# Side-chain preferences of a nanobody against a bacterial heme-binding protein

The target is a heme-binding protein from Pseudomonadota.

Target sequence: MAERLGLTEARKVVDAMLAAAAERGLVMAAAVVDAGGDLIHLSRMDGGSALNARMSHNKAYTAVKWRRDTKVLKERLFDMGLGEERRDIAWFGDPMYTPVWGGILLKSAAGEVLGALGESGGTPEQDQEIGRVGARVFAEL

Starting nanobody sequence: QLQLVESGGGLVQAGGSMRLSCAASRNIIIDVGGWHRQAPGKQRELVAKIYKTSTFYADSVKGRFTISRDNTKNTVYLQMNSLKVEDTAVYYCAAFLMRDVEVYWGQGTQVTVSS

Co-folded model of the target and the binder:
Amino acid sequence: MAERLGLTEARKVVDAMLAAAAERGLVMAAAVVDAGGDLIHLSRMDGGSALNARMSHNKAYTAVKWRRDTKVLKERLFDMGLGEERRDIAWFGDPMYTPVWGGILLKSAAGEVLGALGESGGTPEQDQEIGRVGARVFAEL
Amino acid sequence: QLQLVESGGGLVQAGGSMRLSCAASRNIIIDVGGWHRQAPGKQRELVAKIYKTSTFYADSVKGRFTISRDNTKNTVYLQMNSLKVEDTAVYYCAAFLMRDVEVYWGQGTQVTVSS
Repeated sequence: MAERLGLTEARKVVDAMLAAAAERGLVMAAAVVDAGGDLIHLSRMDGGSALNARMSHNKAYTAVKWRRDTKVLKERLFDMGLGEERRDIAWFGDPMYTPVWGGILLKSAAGEVLGALGESGGTPEQDQEIGRVGARVFAEL
Repeated sequence: QLQLVESGGGLVQAGGSMRLSCAASRNIIIDVGGWHRQAPGKQRELVAKIYKTSTFYADSVKGRFTISRDNTKNTVYLQMNSLKVEDTAVYYCAAFLMRDVEVYWGQGTQVTVSS
């Protein structure tokens, strides 16, 4: 079980996610941030867009800042009617906030939030699936 | 736990006005306040929401309803003017707390608009 999140762990998580994306014929970017939301590592597959890279970073950042996977955050915002217009998240004053599936918290065995991963390039469901691969790899480190 | 208590509902003639209030049971910061409604046989729909001074209104009520808040009383208001029969519904207060990433709901208050 992983007890720390540094560059070594972040690279392994990102590499696993991009390998899983390639197996599925997806072109993606993926990122890992620390507990403060600061970028540790980001990789973009050849053919991936700058938007994919920005989104992957933003999803990870959002997950940490809200202390929730972005899938859960999106569901709660939707329940309040905040997710029906894309501008609603801007009400909270951080232009990086991106409550779109694919941002997943990375936790220690004791449940401490060490950081988060994020990735972008597929449908919301594909992004979430790839993110879960990264989370499983992290949990086994 | 946080409780939301609605008040101000009842019967009103078409063209009339009514003000709903929603008070939190304790002194806590409501980040986003909102009003939803559910007419018989329909799904619950968003009516209005407010965060700080920013507001949103459903198209069906825009120009007729005004949402506001009083942070000193932890209260969210819905001023409803030019009421129509189609505004008849149970109105629910909702509060989103960023700290919890949760939505809290009131039990609802009936608004009936007669022609």

None of these binders has been made or assayed; all structures and effects on binding are computed predictions.

## The binding loops and target residues Met80, Trp91 and Phe92

The first mutant, V32F with V101I (numbered sequentially along the chain), is flagged as probably looser than the starting design, which serves as the reference until a mutant outranks it. Both substitutions enlarge a binder valine, in CDR1 and CDR3 respectively. Neither design can be placed reliably on the target, so contacts offer no explanation, and neither substitution can be blamed alone.

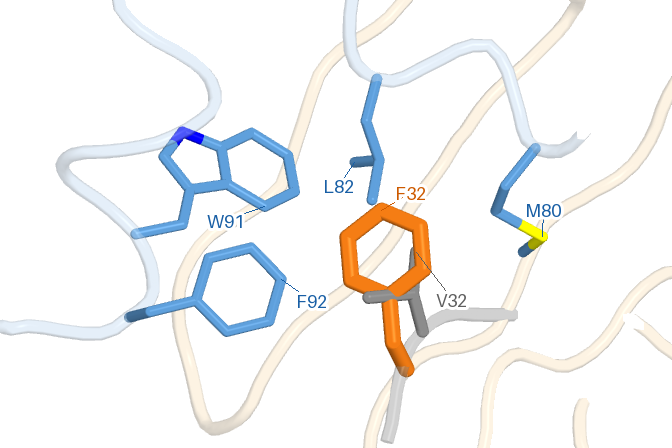
The V32F site near target Met80, Leu82, Trp91 and Phe92, with the old side chain in gray, the new one in orange and target residues in blue. In every panel, a dashed line is a polar contact in that particular model; the description keeps to bonds found in a majority of the models.

When Y51N is applied to CDR2, binding to the target is expected to weaken. Again there is no dependable model of the complex. Asparagine is smaller and more polar than tyrosine, which suggests that the lost ring supplies useful surface, and Tyr51 is retained.

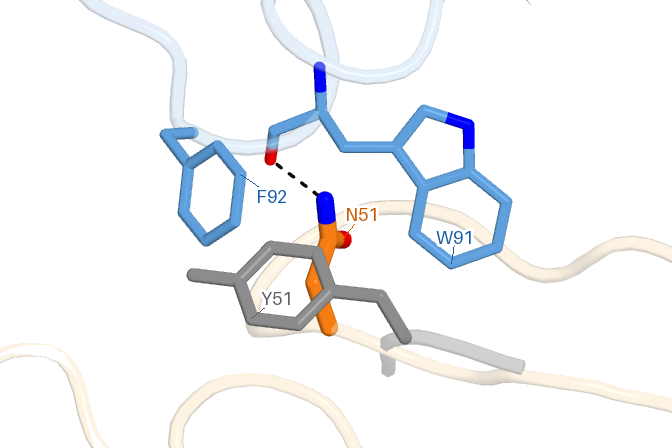
The Y51N substitution beside target Trp91 and Phe92.

Benchmarked against the reference, the S54L mutant ranks higher for predicted binding. The nanobody now adopts a credible orientation, in which Leu54 of CDR2 rests against Trp91 on a target helix. Leucine plausibly covers nonpolar indole surface that the small, polar serine cannot. S54L is carried forward in the new reference.

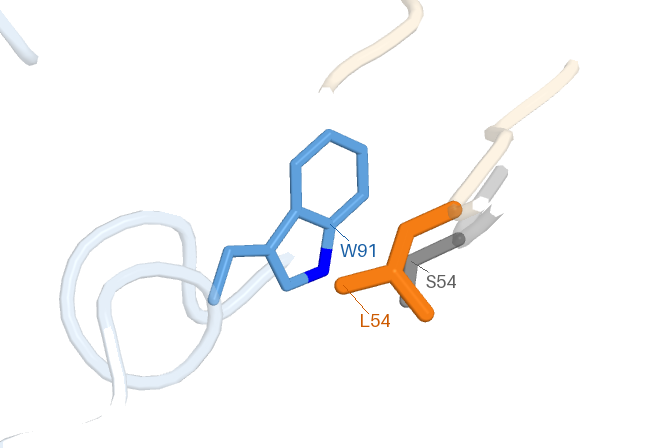
The S54L substitution beside target Trp91.

G34Y, within CDR1, is predicted to disfavor binding strongly. In the reference, binder Gly34 only grazes target Met80, and with tyrosine there the complex is no longer well defined. A glancing contact need not signal an empty pocket: this position may have no room for a ring. Glycine stays.

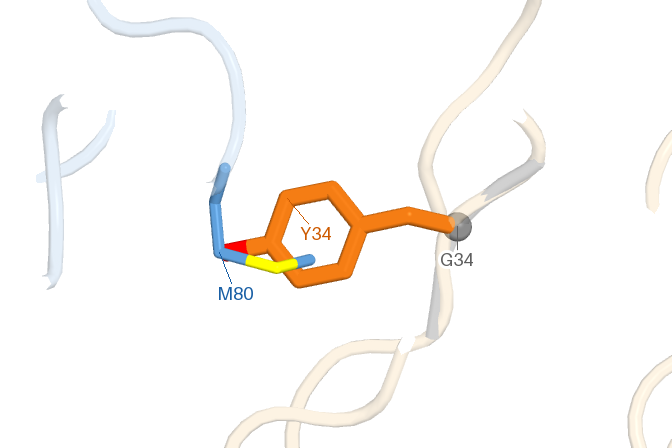
G34Y near target Met80, with the mutant superimposed on the earlier design's pose.

The double mutant Y51D with D100Y is flagged as probably far looser than the reference. Beforehand, binder Tyr51 lies against target Trp91 and Phe92, while Asp100 in CDR3 makes a backbone hydrogen bond to target Arg68. The mutant has no reliable placement and is set aside. A carboxylate would suit the aromatic patch poorly, and tyrosine might disturb the loop near Arg68, but the two effects cannot be separated.

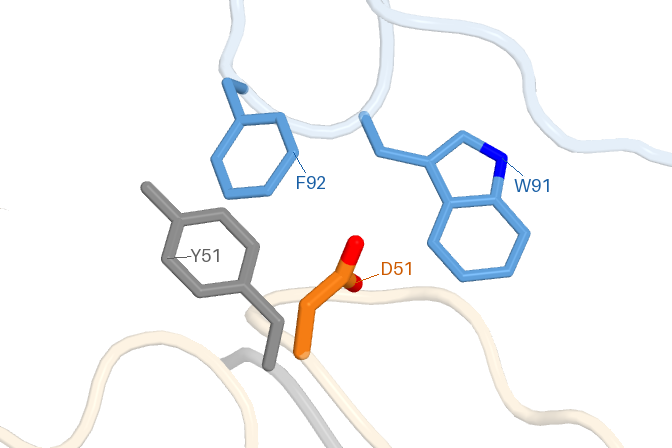
The Y51D substitution beside target Trp91 and Phe92.

## CDR2 around target Trp91

When F56W is applied, predicted binding should persist essentially unchanged. Binder Phe56 leans on target Trp91, and tryptophan does the same. The larger ring finds no additional steady partner, so its extra surface apparently goes unused, and the reference keeps phenylalanine.

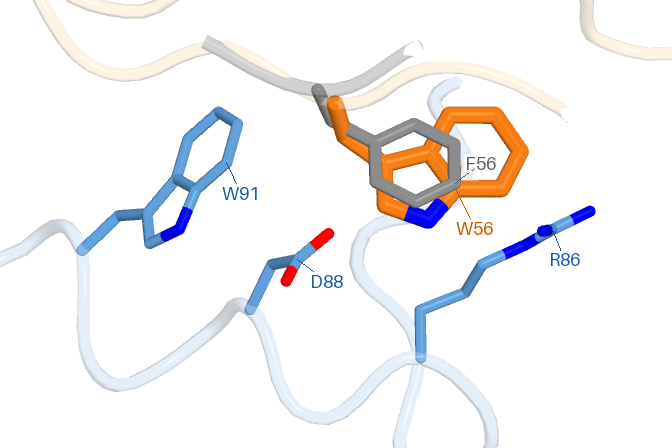
The F56W substitution with target Arg86, Asp88 and Trp91.

Set against the reference, the F56Y mutant ranks about equally for predicted binding. Tyrosine preserves the contact with target Trp91 and also reaches target Arg86. The three aromatic residues thus seem interchangeable here, and an added contact does not necessarily bring an advantage. F56Y is not adopted.

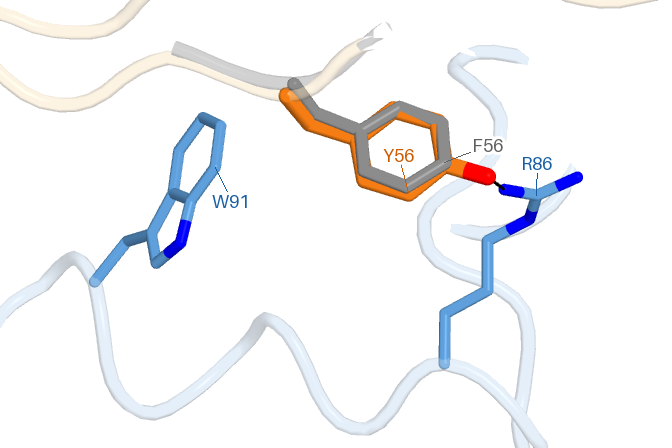
The F56Y substitution with target Arg86 and Trp91.

L54M, in the same loop, has a roughly neutral influence on computed binding. Methionine covers target Trp91 as leucine does, consistent with a site that accepts nonpolar side chains of moderate size. Elsewhere, binder Val101 loses its backbone hydrogen bond to target Arg76 without an evident net cost. Leu54 remains.

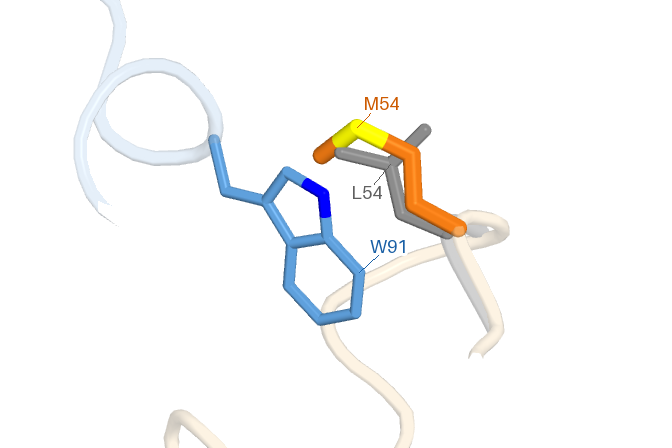
The L54M substitution beside target Trp91.

I50V is flagged as probably indistinguishable from the reference. Binder Ile50 makes only marginal contact with target Trp91, as does the valine that replaces it. Removing one carbon from so peripheral a residue presumably changes little at the interface, and the reference stands.

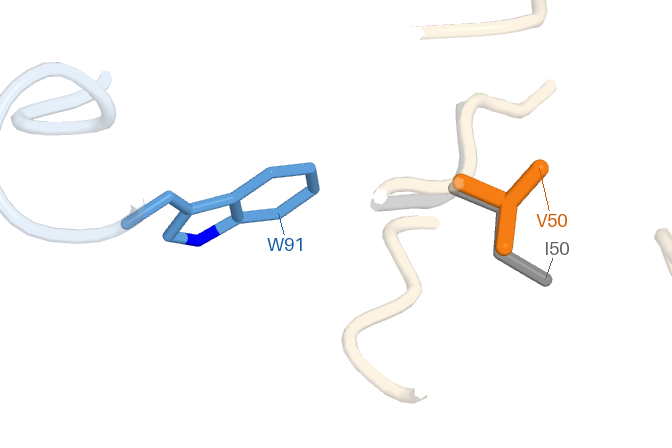
The I50V substitution near target Trp91.

## The target surface from Trp66 to Phe92

When V32M is applied to CDR1, the modelled association with the target should strengthen. Binder Val32 touches target Met80 and Phe92; methionine keeps both contacts and extends to Trp91. Its long, unbranched chain may follow this hydrophobic surface better than short valine or rigid phenylalanine, although the latter appears only alongside V101I. V32M joins S54L in the reference.

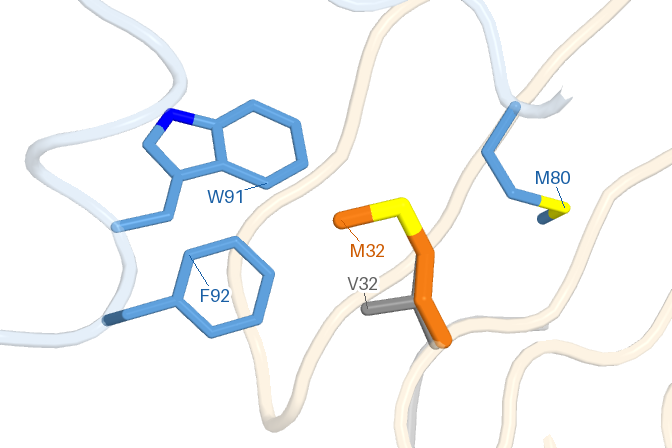
The V32M substitution among target Met80, Trp91 and Phe92.

Benchmarked against this reference, the mutant combining F96Y and V103S ranks far lower for predicted binding. In CDR3, Phe96 sits against target Trp66, Arg76, Leu77 and Met80, and Val103 against target Arg76, Asp79 and Met80. The mutant cannot be positioned with confidence and is dropped. Each substitution brings a hydroxyl into largely nonpolar packing, where burial without a partner would be costly, but either or both could be responsible.

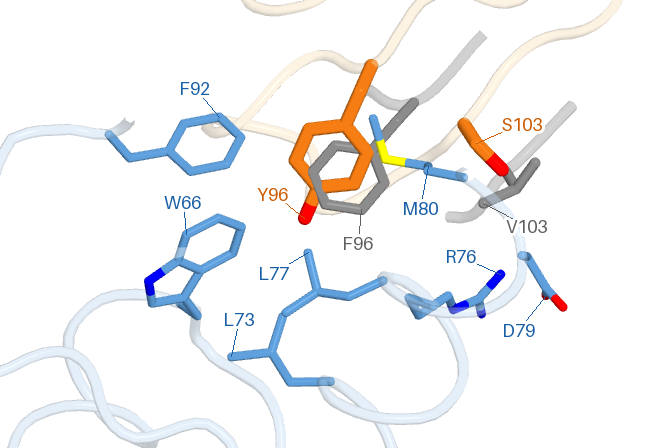
F96Y and V103S with target residues including Trp66, Arg76, Leu77, Asp79 and Met80.

K49Y in CDR2, together with L97N in CDR3, is predicted to favor binding. Binder Lys49 forms a salt bridge with target Asp88, donates a hydrogen bond to the Gly81 backbone and touches Trp91. Tyr49 instead lies against target Gly81, Leu82, Asp88 and Trp91, and hydrogen bonds to Asp88. Meanwhile binder Met32 reaches target Leu82, framework His36 gains a hydrogen bond to the backbone of target Met80, and binder Phe56 leaves Trp91.

Neither leucine nor asparagine at binder position 97 contacts the target persistently. The broader packing of tyrosine is therefore the more visible explanation, although this mutant does not isolate it. Both substitutions enter the reference.

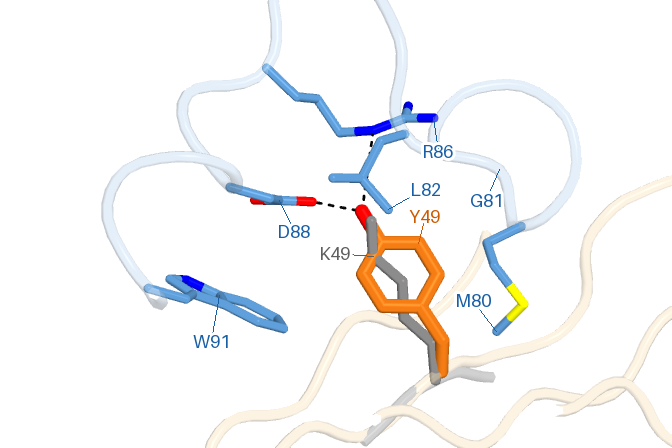
The K49Y substitution with target Met80, Gly81, Leu82, Arg86, Asp88 and Trp91.

## CDR1 around target Met80

G33E is flagged as probably much looser than the reference. Binder Gly33 just brushes target Met80, and the glutamate mutant has no trustworthy bound orientation. Glutamate may force a charge against a nonpolar side chain, or the loop may need the compactness and backbone freedom of glycine. Gly33 is kept.

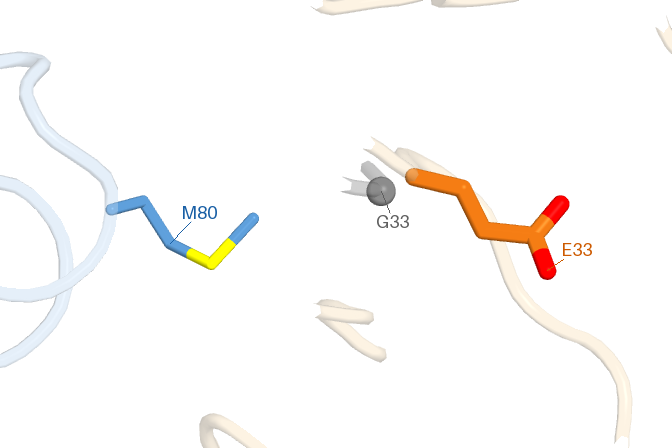
The G33E substitution near target Met80.

When the reversion M32V is applied, binding is expected to weaken. Valine still meets target Met80, Leu82 and Phe92 but falls short of Trp91, and binder Tyr49 loses both its packing and its hydrogen bond with target Asp88. New contacts from binder Phe56 to target Arg87 and from binder Glu102 to target Arg76 apparently do not compensate. Methionine, now preferred to valine in two backgrounds, stays.

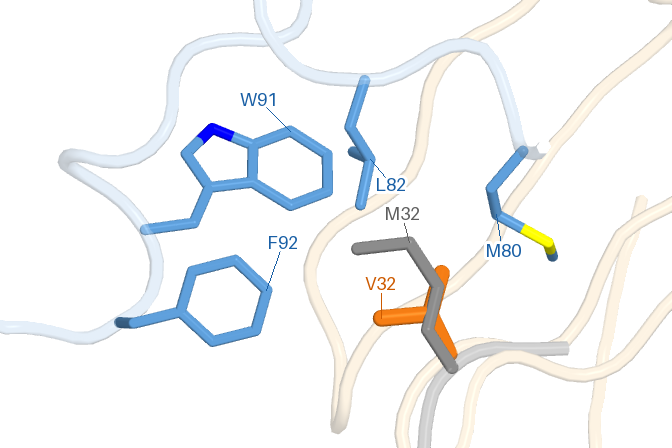
The M32V substitution among target Met80, Leu82, Trp91 and Phe92.

## CDR2 against target Asp88, Trp91 and Phe92

Compared with the reference, the Y49H mutant ranks lower for predicted binding. Histidine retains the contacts with target Gly81, Leu82 and Trp91, and it both touches Met80 and hydrogen bonds to its backbone, while binder Phe56 returns to Trp91. The link to target Asp88, however, is gone. Since lysine engages Asp88 without covering Leu82, and histidine does the reverse, tyrosine may be preferred because it does both. Tyr49 is retained.

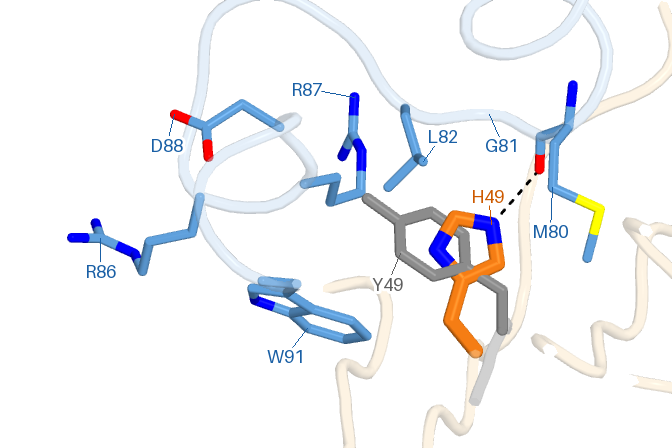
The Y49H substitution with target residues including Met80, Gly81, Leu82, Asp88 and Trp91.

Y51W, within the same binding loop, is predicted to disfavor binding heavily. Binder Tyr51 fits against target Trp91 and Phe92, whereas the tryptophan mutant yields no convincing complex and is discarded. Aromatic character alone seems insufficient, perhaps because the fused rings are too wide for the space.

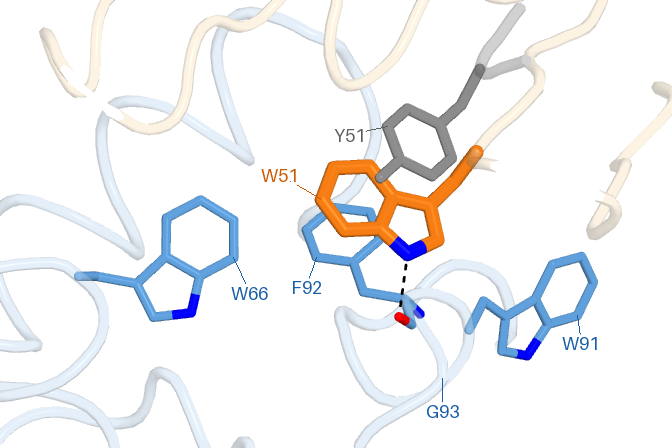
The Y51W substitution with target Trp66, Trp91, Phe92 and Gly93.

L54W is flagged as probably far looser than the reference. Tryptophan still contacts target Trp91, as leucine does, and the only loss is the contact between binder Tyr49 and target Gly81. These contacts do not explain so large a decline. Excess bulk may strain the loop, which would fit the tolerance of the slimmer leucine and methionine. Leu54 is kept.

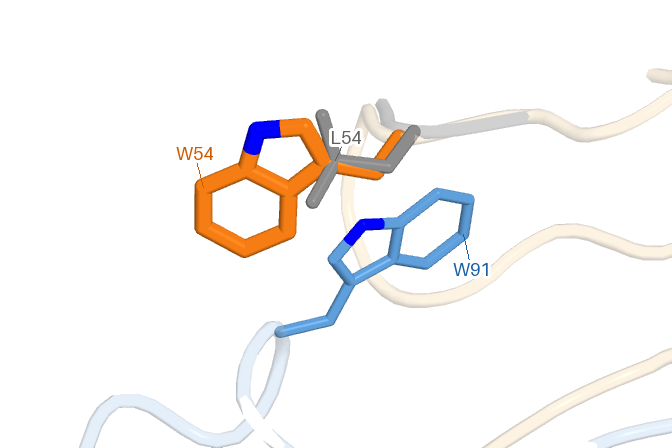
The L54W substitution beside target Trp91.

When Y51L is applied, the predicted hold on the target should weaken. Leucine meets target Trp91 and Phe92 as tyrosine does, and binder Lys52 gains a hydrogen bond to the Trp91 backbone, but binder Met32 loses contact with Trp91. A branched aliphatic group probably matches these aromatic residues less well than a single flat ring, an inference consistent with the other substitutions at this position. The reference is unchanged.

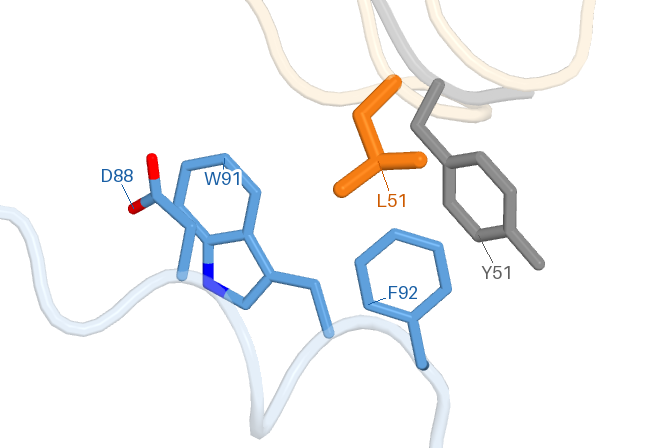
The Y51L substitution with target Asp88, Trp91 and Phe92.

## The interface as a whole

The best design of the series carries V32M, K49Y, S54L and L97N. It ranks far above the starting nanobody for predicted binding, and its interface is modelled with moderate confidence.

Final sequence: QLQLVESGGGLVQAGGSMRLSCAASRNIIIDMGGWHRQAPGKQRELVAYIYKTLTFYADSVKGRFTISRDNTKNTVYLQMNSLKVEDTAVYYCAAFNMRDVEVYWGQGTQVTVSS

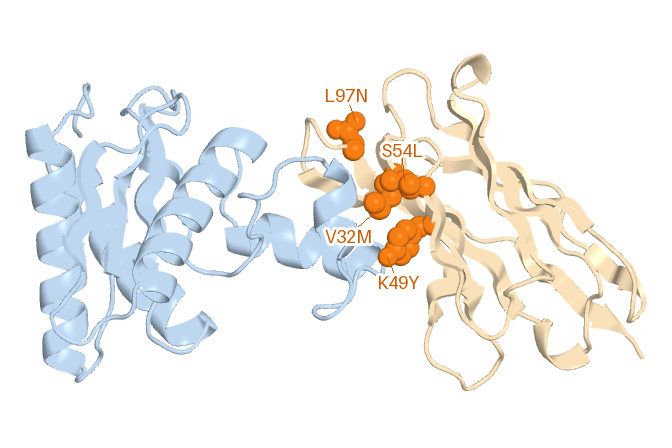
The whole final complex, with the target in pale blue, the binder in pale orange and the side chains that differ from the start as orange spheres.

The predictions favor a binder that covers target Met80, Leu82, Trp91 and Phe92 with hydrophobic side chains of closely matched size. On the binder, this means a flexible methionine at position 32, a single aromatic ring such as tyrosine at 51, and leucine or methionine at 54. At position 49 they favor tyrosine, which combines packing against the target's Gly81 and Leu82 loop with a hydrogen bond to Asp88. Positions 50 and 56 tolerate the conservative changes examined.

CDR3 supplies much of the remaining modelled interface. Binder Phe96, Met98, Val101 and Val103 present nonpolar side chains to the surface around target Trp66, Leu73, Arg76, Leu77 and Met80. Binder Asp100 and Val101 make backbone hydrogen bonds to target Arg68 and Arg76 respectively, and Glu102 forms salt bridges with both arginines. Binder Ala94 and framework His36 and Leu46 add contacts at target Met80 and Gly81. None of these binder positions is varied alone, so their requirements are less certain.

The predictions argue against bulky or charged replacements for binder Gly33 and Gly34, against tryptophan at 51 or 54, and against small polar residues at those same two positions. They also disfavor shortening Met32 or Tyr49, replacing the ring of Tyr51 with leucine, and making Phe96 and Val103 more polar together. Overall, they favor close, uncrowded nonpolar packing, with polar groups placed where the target offers a partner.